The starting design was a helical minibinder of 88 residues that laid its second and third helices against a largely helical face of the target, a Pseudomonas protein containing a colicin D immunity protein domain. All structures and outcomes described here are computed predictions, and none has been checked by experiment.

Target sequence: MSMEMIDIAKKLLASSIDGKTFSEEFFKTWRSERDSGVLAQDDASLGRCLSLMFGLADSFTEGKKERPGELTEGELKIALSDLLKEYKYI

Starting binder sequence: SIKLSKESYEKIGAYLRKVKENNSDDRLDMLLRALENAVSTGDATAFLKLAAMLFKKHRDMFPDIFKKIVELIIDPKAKAYYQRILNN

In silico complex, binder last:
């Protein structure tokens, strides 16, 4: 259950889903885990990883960048790969 | 290199909890909970990275909240870093 968002990110890295689907599934899962209290019970390392993943998902844009710090799908995949490697999930 | 003291963590956490309890905006609620989660982990690195990402994207939408978070940072290097992000 707490690994669900990590698995969603892995699907994007494997190109099983696109950036739009990743964003939709990530925020849906975030809201669900927030509302059920699961998000608050993640261990500290997972909690840090998921918080940073939230920032990356929030920064993703499908279209032309309109604000500083926005990420294309390609940039999102690079950043997610780096994040998951840092936290040893890949 | 950039660090965040326990006093800064505690003040920011208390502030985020207060704003979250009185907030009805779903977008802001998600941002506040992500920041609160990062603060509660005890690792300054995650909070600092997340805050930089969120401040860059959302500073025009919630400027008073981000300004207040920076005010609560005791650590001079960390405070200066985020002040620069909020200013440009």
């Amino acid at each position: 259950m707490s690994m669900e968002m990590i698995d969603i990110a892995k699907k994007l890295l494997a190109s099983s889903i696109d950036g739009k689907t990743f964003s939709e599934e990530f925020f849906k899962t975030w809201r669900s885990e927030r509302d059920s209290g699961v998000l608050a019970q993640d261990d500290a390392s997972l909690g840090r990883c998921l918080s940073l993943m939230f920032g990356l998902a929030d920064s993703f844009t499908e279209g032309k960048k309109e604000r500083p710090g926005e990420l294309t799908e390609g940039e999102l995949k690079i950043a997610l790969s780096d994040l998951l490697k840092e936290y040893k999930y890949i | 290199s950039i660090k965040l003291s326990k006093e800064s963590y505690e003040k920011i956490g208390a502030y985020l909890r207060k704003v979250k309890e009185n907030n009805s905006d779903d977008r802001l609620d998600m941002l506040l909970r992500a920041l609160e989660n990062a603060v509660s982990t005890g690792d300054a690195t995650a909070f600092l990275k997340l805050a930089a990402m969120l401040f860059k994207k959302h500073r025009d939408m919630f400027p008073d909240i981000f300004k207040k978070i920076v005010e609560l940072i005791i650590d001079p290097k960390a405070k200066a870093y985020y002040q620069r992000i909020l200013n440009n």

On the binder's second helix, Met30, Leu31 and Ala34 gathered around target Phe54, while Asp26 and Asp29 formed salt bridges with the basic patch of target Arg31 and Arg34. Binder Thr41 and Asp43 met target Arg48. The third helix lay across target Ser51, Leu52, Gly55 and Leu56, and at its end binder Lys57 and His58 hydrogen-bonded to target Asp58. Each variant was made from the parent sequence, meaning the best design up to that point, and compared with it.

The first variant changed binder Ala34 to Ser, where a methyl group had rested against target Trp30 and Phe54. It was expected to make little difference and was not kept. Serine preserved both contacts and added a backbone hydrogen bond to target Ser51, suggesting that either small residue could fit.

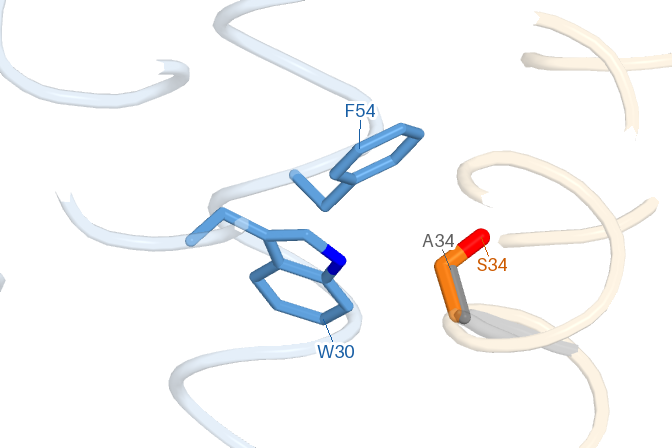
Ala34 to Ser beside target Trp30 and Phe54, with the old side chain gray, the new one orange and target residues blue. Each close-up shows one of several predicted models, with close polar atoms joined by dashes; the discussion ignores those that don't recur across predictions.

Pro63 to Ala altered a residue in the binder's fourth helix that had no consistent contact with the target. This edit was expected to help, and it entered the parent sequence. Alanine also stayed clear of the target, but binder Thr41 gained contact with target Gly47 and binder Lys57 paired with target Glu70, while binder Asp26 and Asp29 lost their salt bridges. Alanine restores the backbone NH that proline lacks and may have settled the helix differently, so any benefit was probably indirect.

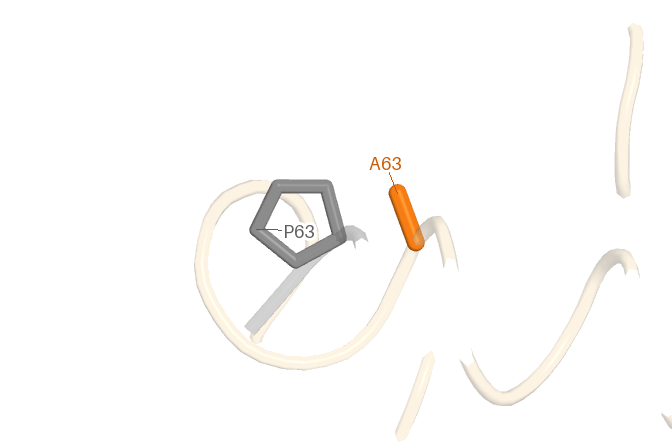
Pro63 to Ala, with no target residue near enough to be drawn.

Binder Met30, which now touched target Phe27 and Phe54, was changed to Gln. The substitution was expected to help and was carried forward. Glutamine lay against target Trp30, Arg31 and Phe54. It offers much of methionine's reach but ends in an amide, which plausibly suited a site where aromatic rings adjoin a charged group.

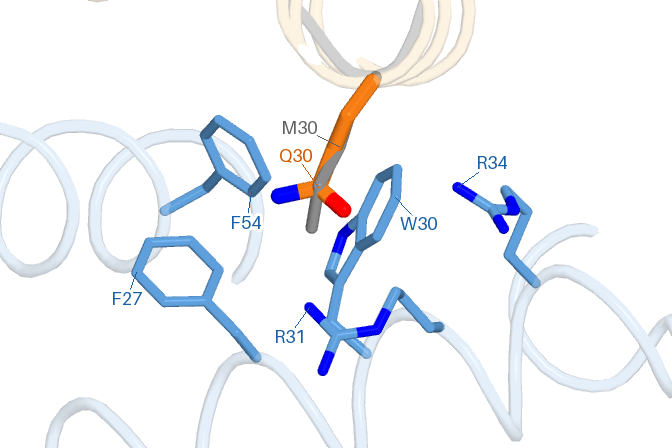
Met30 to Gln among target Phe27, Trp30, Arg31, Arg34 and Phe54.

The next variant combined Gln30 to Ala with Asn37 to Asp. The binder's glutamine had contacted target Trp30, Arg31 and Phe54, whereas its asparagine only grazed target Leu39 and Ser51. Together the edits were expected to hurt badly, and both were dropped. Alanine scarcely reached target Phe54, aspartate brushed target Trp30 and Leu39, and binder Thr41 lost its backbone hydrogen bond to target Arg48. Lost packing, the added charge or both could have been responsible.

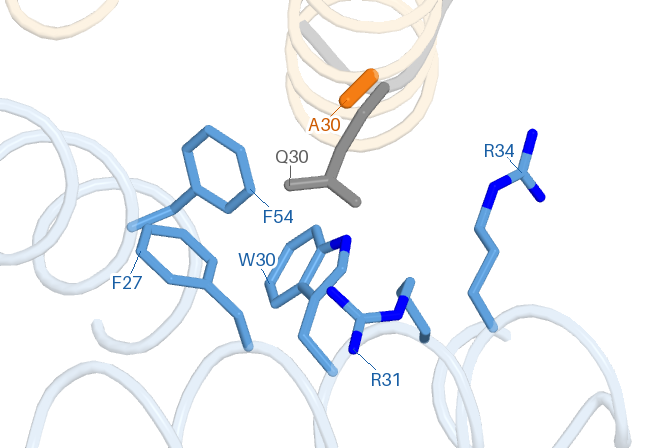
Gln30 to Ala, shown with target Trp30, Arg31 and Phe54.

In the binder's third helix, Met53 to Ile replaced a side chain that covered target Gly55 and Leu56. This was expected to hurt, so methionine stayed. Isoleucine reached only the glycine, and the salt bridge between binder Lys57 and target Glu70 disappeared. A shorter side chain that branches beside the backbone probably followed this surface less well.

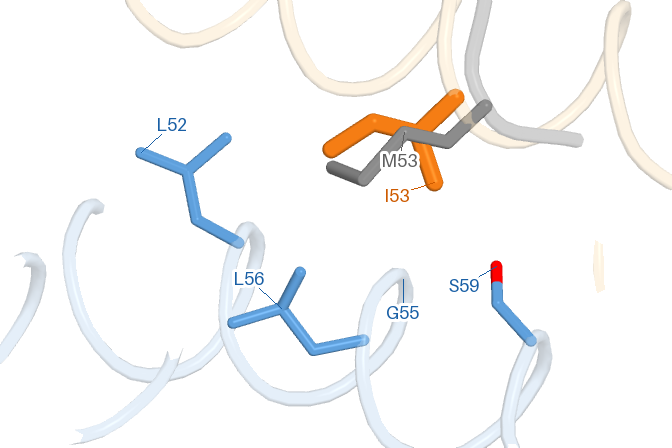
Met53 to Ile opposite target Leu52, Gly55, Leu56 and Ser59.

Gln30 to Val changed only the binder residue that spanned target Trp30, Arg31 and Phe54. The edit was expected to hurt and was discarded. Valine retained just a glancing contact with target Phe54, which suggested that the position needed glutamine's reach, its polar tip or both.

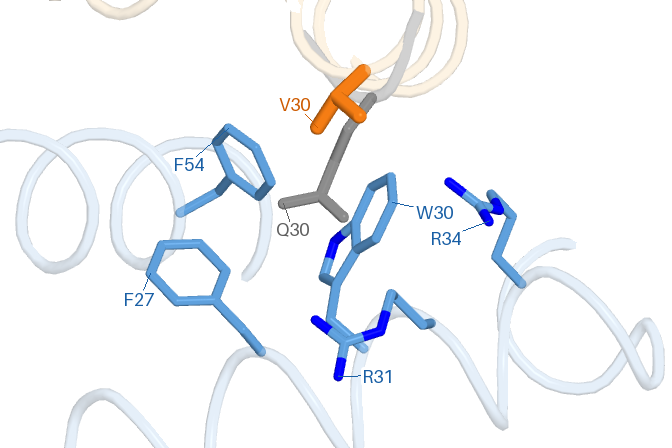
Gln30 to Val near target Trp30, Arg31 and Phe54.

Leu31 to Asp was paired with Asp43 to Tyr. Binder Leu31 had leaned on target Phe54, and binder Asp43, in a loop, had formed a salt bridge with target Arg48. The pair was expected to hurt severely and was not retained. The binder could no longer be placed reliably on the target, so its new contacts were unknown. Putting a charge beside an aromatic ring and removing an ion pair were both plausible costs, but their shares could not be separated.

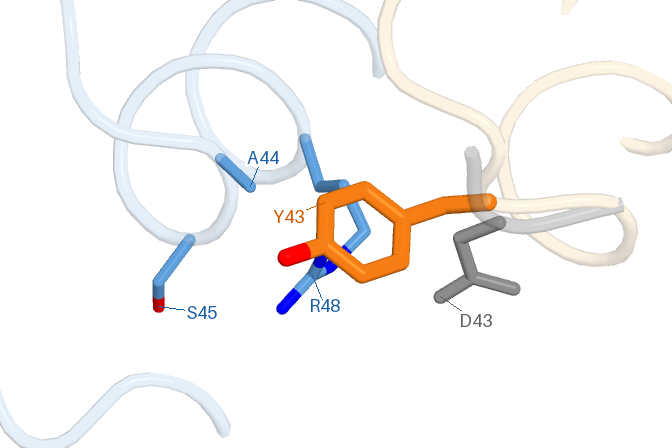
Asp43 to Tyr, overlaid on the parent's pose, with target Ala44, Ser45 and Arg48.

Met53 to Phe put a ring where the binder's methionine lay over target Gly55 and Leu56. It was expected to hurt, and the parent sequence stood. Phenylalanine touched the same residues, so the contacts alone did not explain the result. Taken with the isoleucine variant, it hinted that a flexible, unbranched shape mattered more than hydrophobicity alone.

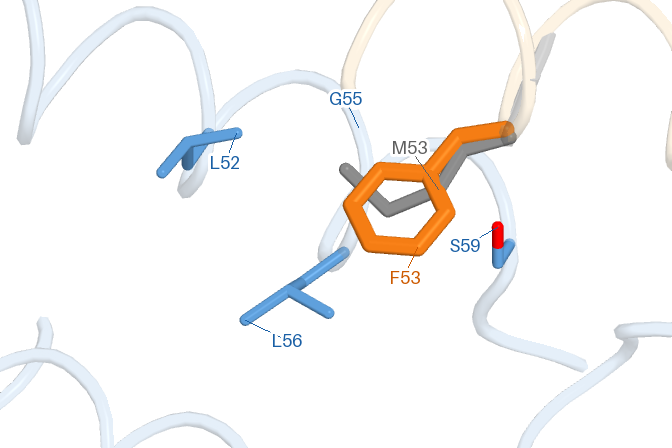
Met53 to Phe facing target Leu52, Gly55, Leu56 and Ser59.

Thr41 to Ser removed a methyl group from a binder residue that sat against target Gly47 and Arg48 and made a backbone hydrogen bond to the latter. Small as it was, the edit was expected to hurt and was set aside. Serine kept its interactions with the arginine but no longer touched the glycine, and binder Lys57 lost its hydrogen bond to the backbone of target Asp58. The methyl group may have filled space left open by glycine's lack of a side chain.

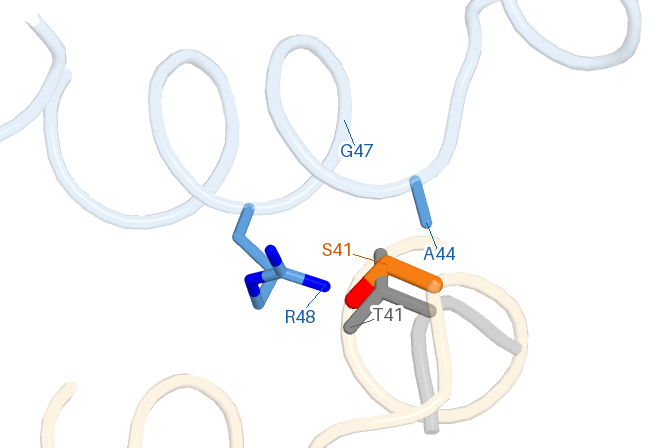
Thr41 to Ser beside target Ala44, Gly47 and Arg48.

Leu31 to Tyr and Lys57 to Tyr were made together. The binder's leucine had rested on target Phe54, while its lysine had hydrogen-bonded to the backbone of target Asp58 and formed a salt bridge with target Glu70. This variant was expected to hurt greatly and was rejected. No dependable binding arrangement emerged, leaving the tyrosines' contacts unknown. Losing the positive charge opposite the glutamate was one likely cost, and crowding at binder position 31 another, but neither was isolated.

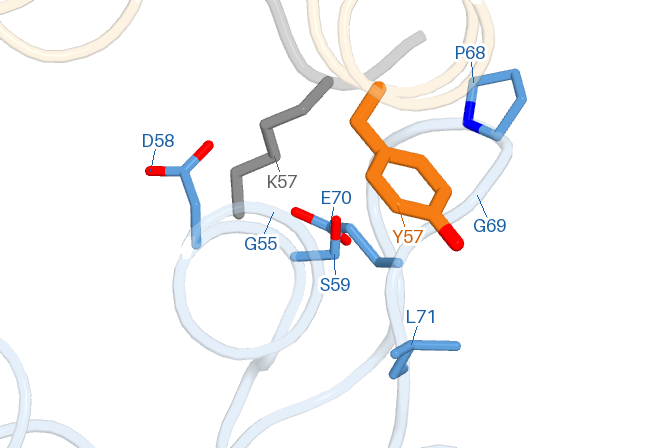
Lys57 to Tyr with target Asp58, Ser59, Gly69 and Glu70.

Another variant joined Thr41 to Tyr with Ala46 to Ile, enlarging the binder's threonine over target Gly47 and Arg48 and its alanine against target Arg48 and Leu52. The combination was expected neither to help nor to hurt, and it was not adopted. Tyrosine covered target Ala44 and Gly47 without the former hydrogen bond, while isoleucine kept alanine's partners. This region apparently had room for bulk, although one edit might have offset the other.

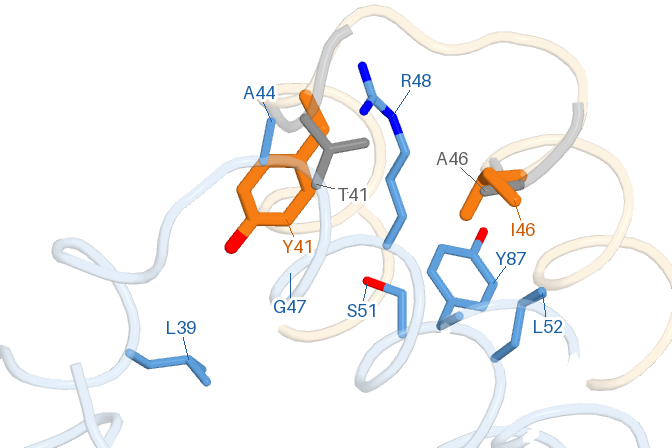
Thr41 to Tyr and Ala46 to Ile across from target Ala44, Gly47, Arg48 and Leu52.

Gln30 to Leu came with Arg33 to Ile. Binder Gln30 had touched target Trp30, Arg31 and Phe54, and binder Arg33 had lain against target Arg34, bringing two positive charges close. The edits were expected to hurt, and neither was kept. Leucine contacted only target Phe54, while isoleucine stayed against target Arg34 without the like charge. Any relief of repulsion was perhaps outweighed by the narrower contact at binder position 30, a reading consistent with the valine variant.

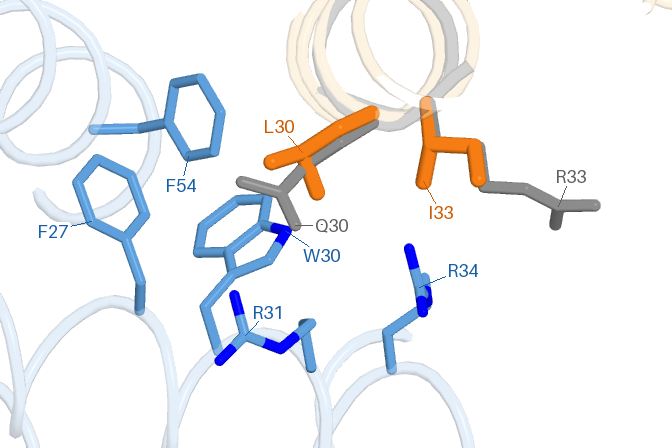
Gln30 to Leu and Arg33 to Ile alongside target Trp30, Arg31, Arg34 and Phe54.

Glu21 to Lys, in the binder's first helix, was combined with Leu35 to Tyr, in its second. Neither original residue had a lasting contact with the target. The pair was expected to help, and both edits joined the parent sequence. The new residues also stayed off the target, yet binder Asp26 regained its salt bridges with target Arg31 and Arg34 and settled against target Trp30. Binder Arg33 was no longer close to the charge of target Arg34, while binder Gln30 and Leu31 lost contact with target Arg31 and Phe54, respectively. A change in internal packing or overall charge may have repositioned the second helix, but neither edit could be credited alone.

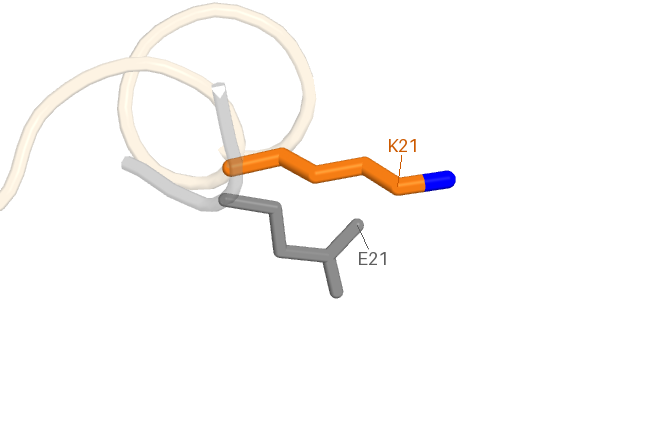
Glu21 to Lys, with no target residue within drawing range.

In this parent sequence binder Arg27 lay against target Phe54 and formed a salt bridge with target Asp58. Arg27 to Lys was expected to have no appreciable effect and was not taken up. Lysine kept the aromatic contact but lost the salt bridge, suggesting that this particular ion pair contributed little.

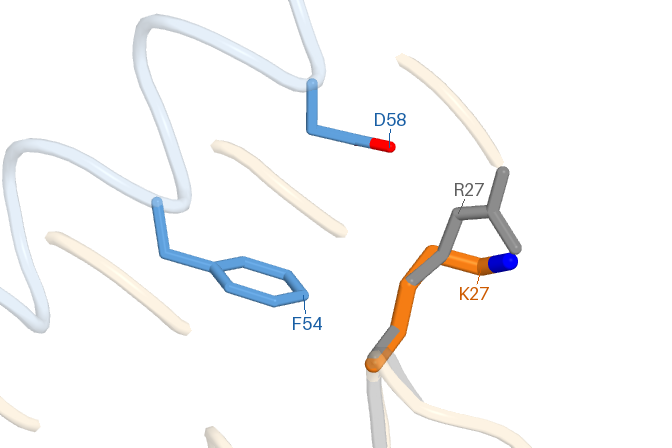
Arg27 to Lys next to target Phe54 and Asp58.

Arg33 to Asp reversed the charge of a binder residue that now rested on target Leu39. The edit was expected to be neutral, and arginine remained. Aspartate only skimmed target Ser51 and made no salt bridge with target Arg34. In this arrangement the position seemed fairly indifferent to charge.

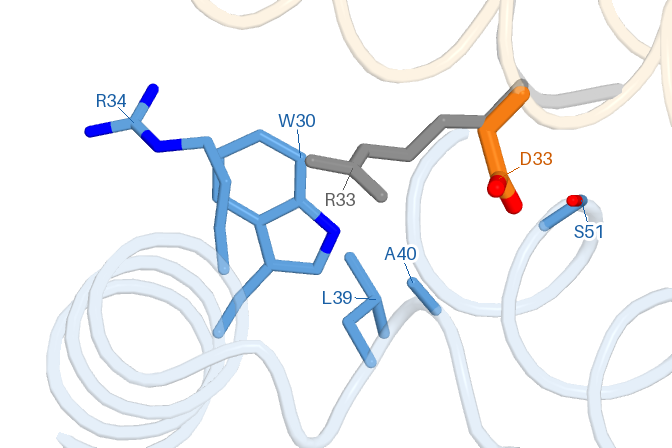
Arg33 to Asp with target Trp30, Arg34, Leu39 and Ser51.

Lys49 to Met removed the charge from a residue of the binder's third helix that leaned on target Leu52. It was expected to leave things much as they were and was not carried forward. Methionine made the same contact, probably supplying what the hydrocarbon part of lysine already did.

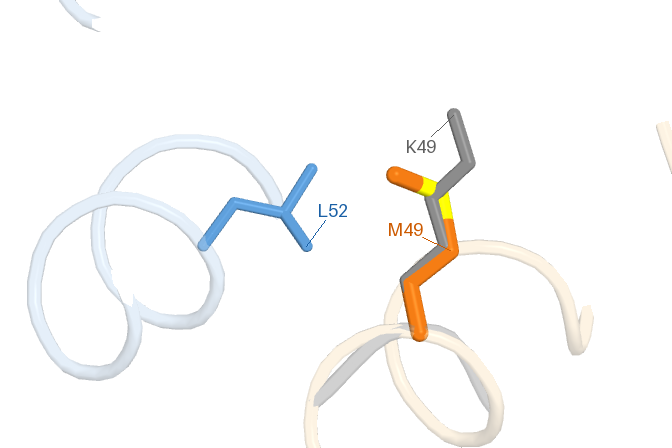
Lys49 to Met opposite target Leu52.

Arg59 to Tyr changed a residue of the binder's fourth helix that touched target Arg67 despite their shared positive charge. This was expected neither to help nor to hurt, so the parent sequence was unchanged. Tyrosine made only light contact with the target arginine, and binder Met53 shifted from target Leu52 to Leu56. Reduced repulsion and lost packing may have cancelled, or both may have been minor.

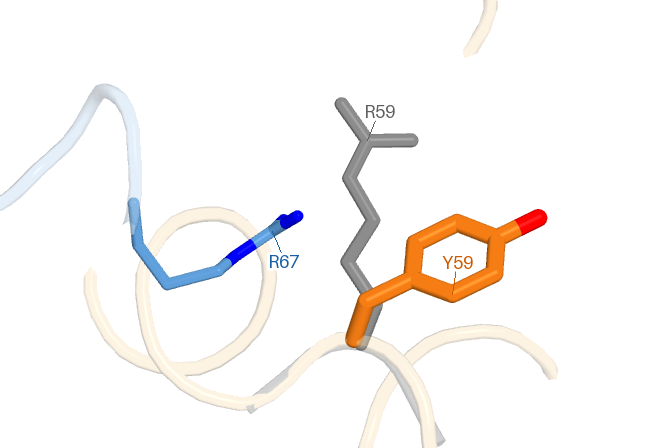
Arg59 to Tyr near target Arg67.

Arg27 to Lys was also tried with Ala34 to Thr. The binder's arginine had engaged target Phe54 and Asp58, and its alanine now only grazed target Ser51. The combination was expected to change little and was not adopted. Lysine again kept the ring contact without the salt bridge, while threonine sat against target Ser51 and hydrogen-bonded to it. Since the lysine edit had been neutral alone, the new bond seemed to add little, much as with serine at this position earlier.

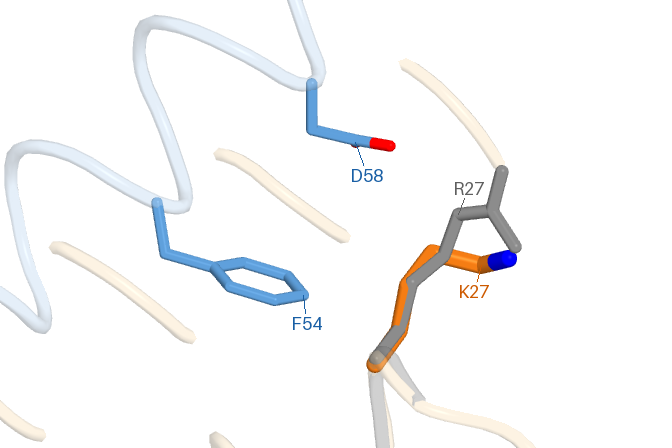
Arg27 to Lys facing target Phe54 and Asp58.

The best design carried Glu21 to Lys, Met30 to Gln, Leu35 to Tyr and Pro63 to Ala. Relative to the start, these edits together were expected to help greatly, and the interface was predicted with confidence.

Final binder sequence: SIKLSKESYEKIGAYLRKVKKNNSDDRLDQLLRAYENAVSTGDATAFLKLAAMLFKKHRDMFADIFKKIVELIIDPKAKAYYQRILNN

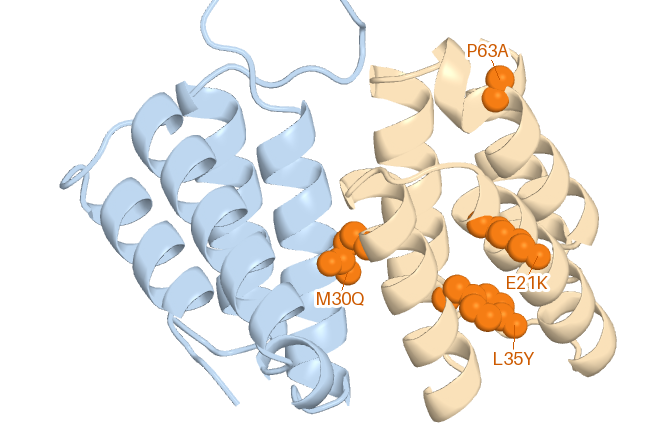
The whole final complex, with the target pale blue, the binder pale orange and the side chains that differ from the start as orange spheres.

The predictions favored a long, neutral, polar side chain at binder position 30, where glutamine ended up against target Phe54 and hydrogen-bonded to target Trp30 and Ser51. They favored flexible methionine at binder position 53, over target Leu52 and Gly55, and something larger than serine at position 41, at least while it faced target Gly47. Complementary polar groups framed the final interface: binder Asp26 and Asp29 met the patch of target Arg31 and Arg34, and binder Lys57 and His58 met target Asp58, with the lysine also reaching target Glu70. Between them, binder Asn37 and Ala46 rested on target Arg48.

The predictions disfavored short or purely hydrophobic residues at binder position 30, isoleucine or phenylalanine at 53, and replacing Leu31 together with Asp43 or Lys57. Binder positions 27, 33, 34, 49 and 59 tolerated the single edits tried, without gain. Three of the four retained edits had no lasting contact with the target, so the predictions also favored attention to residues away from the interface, which may set how the helices meet it.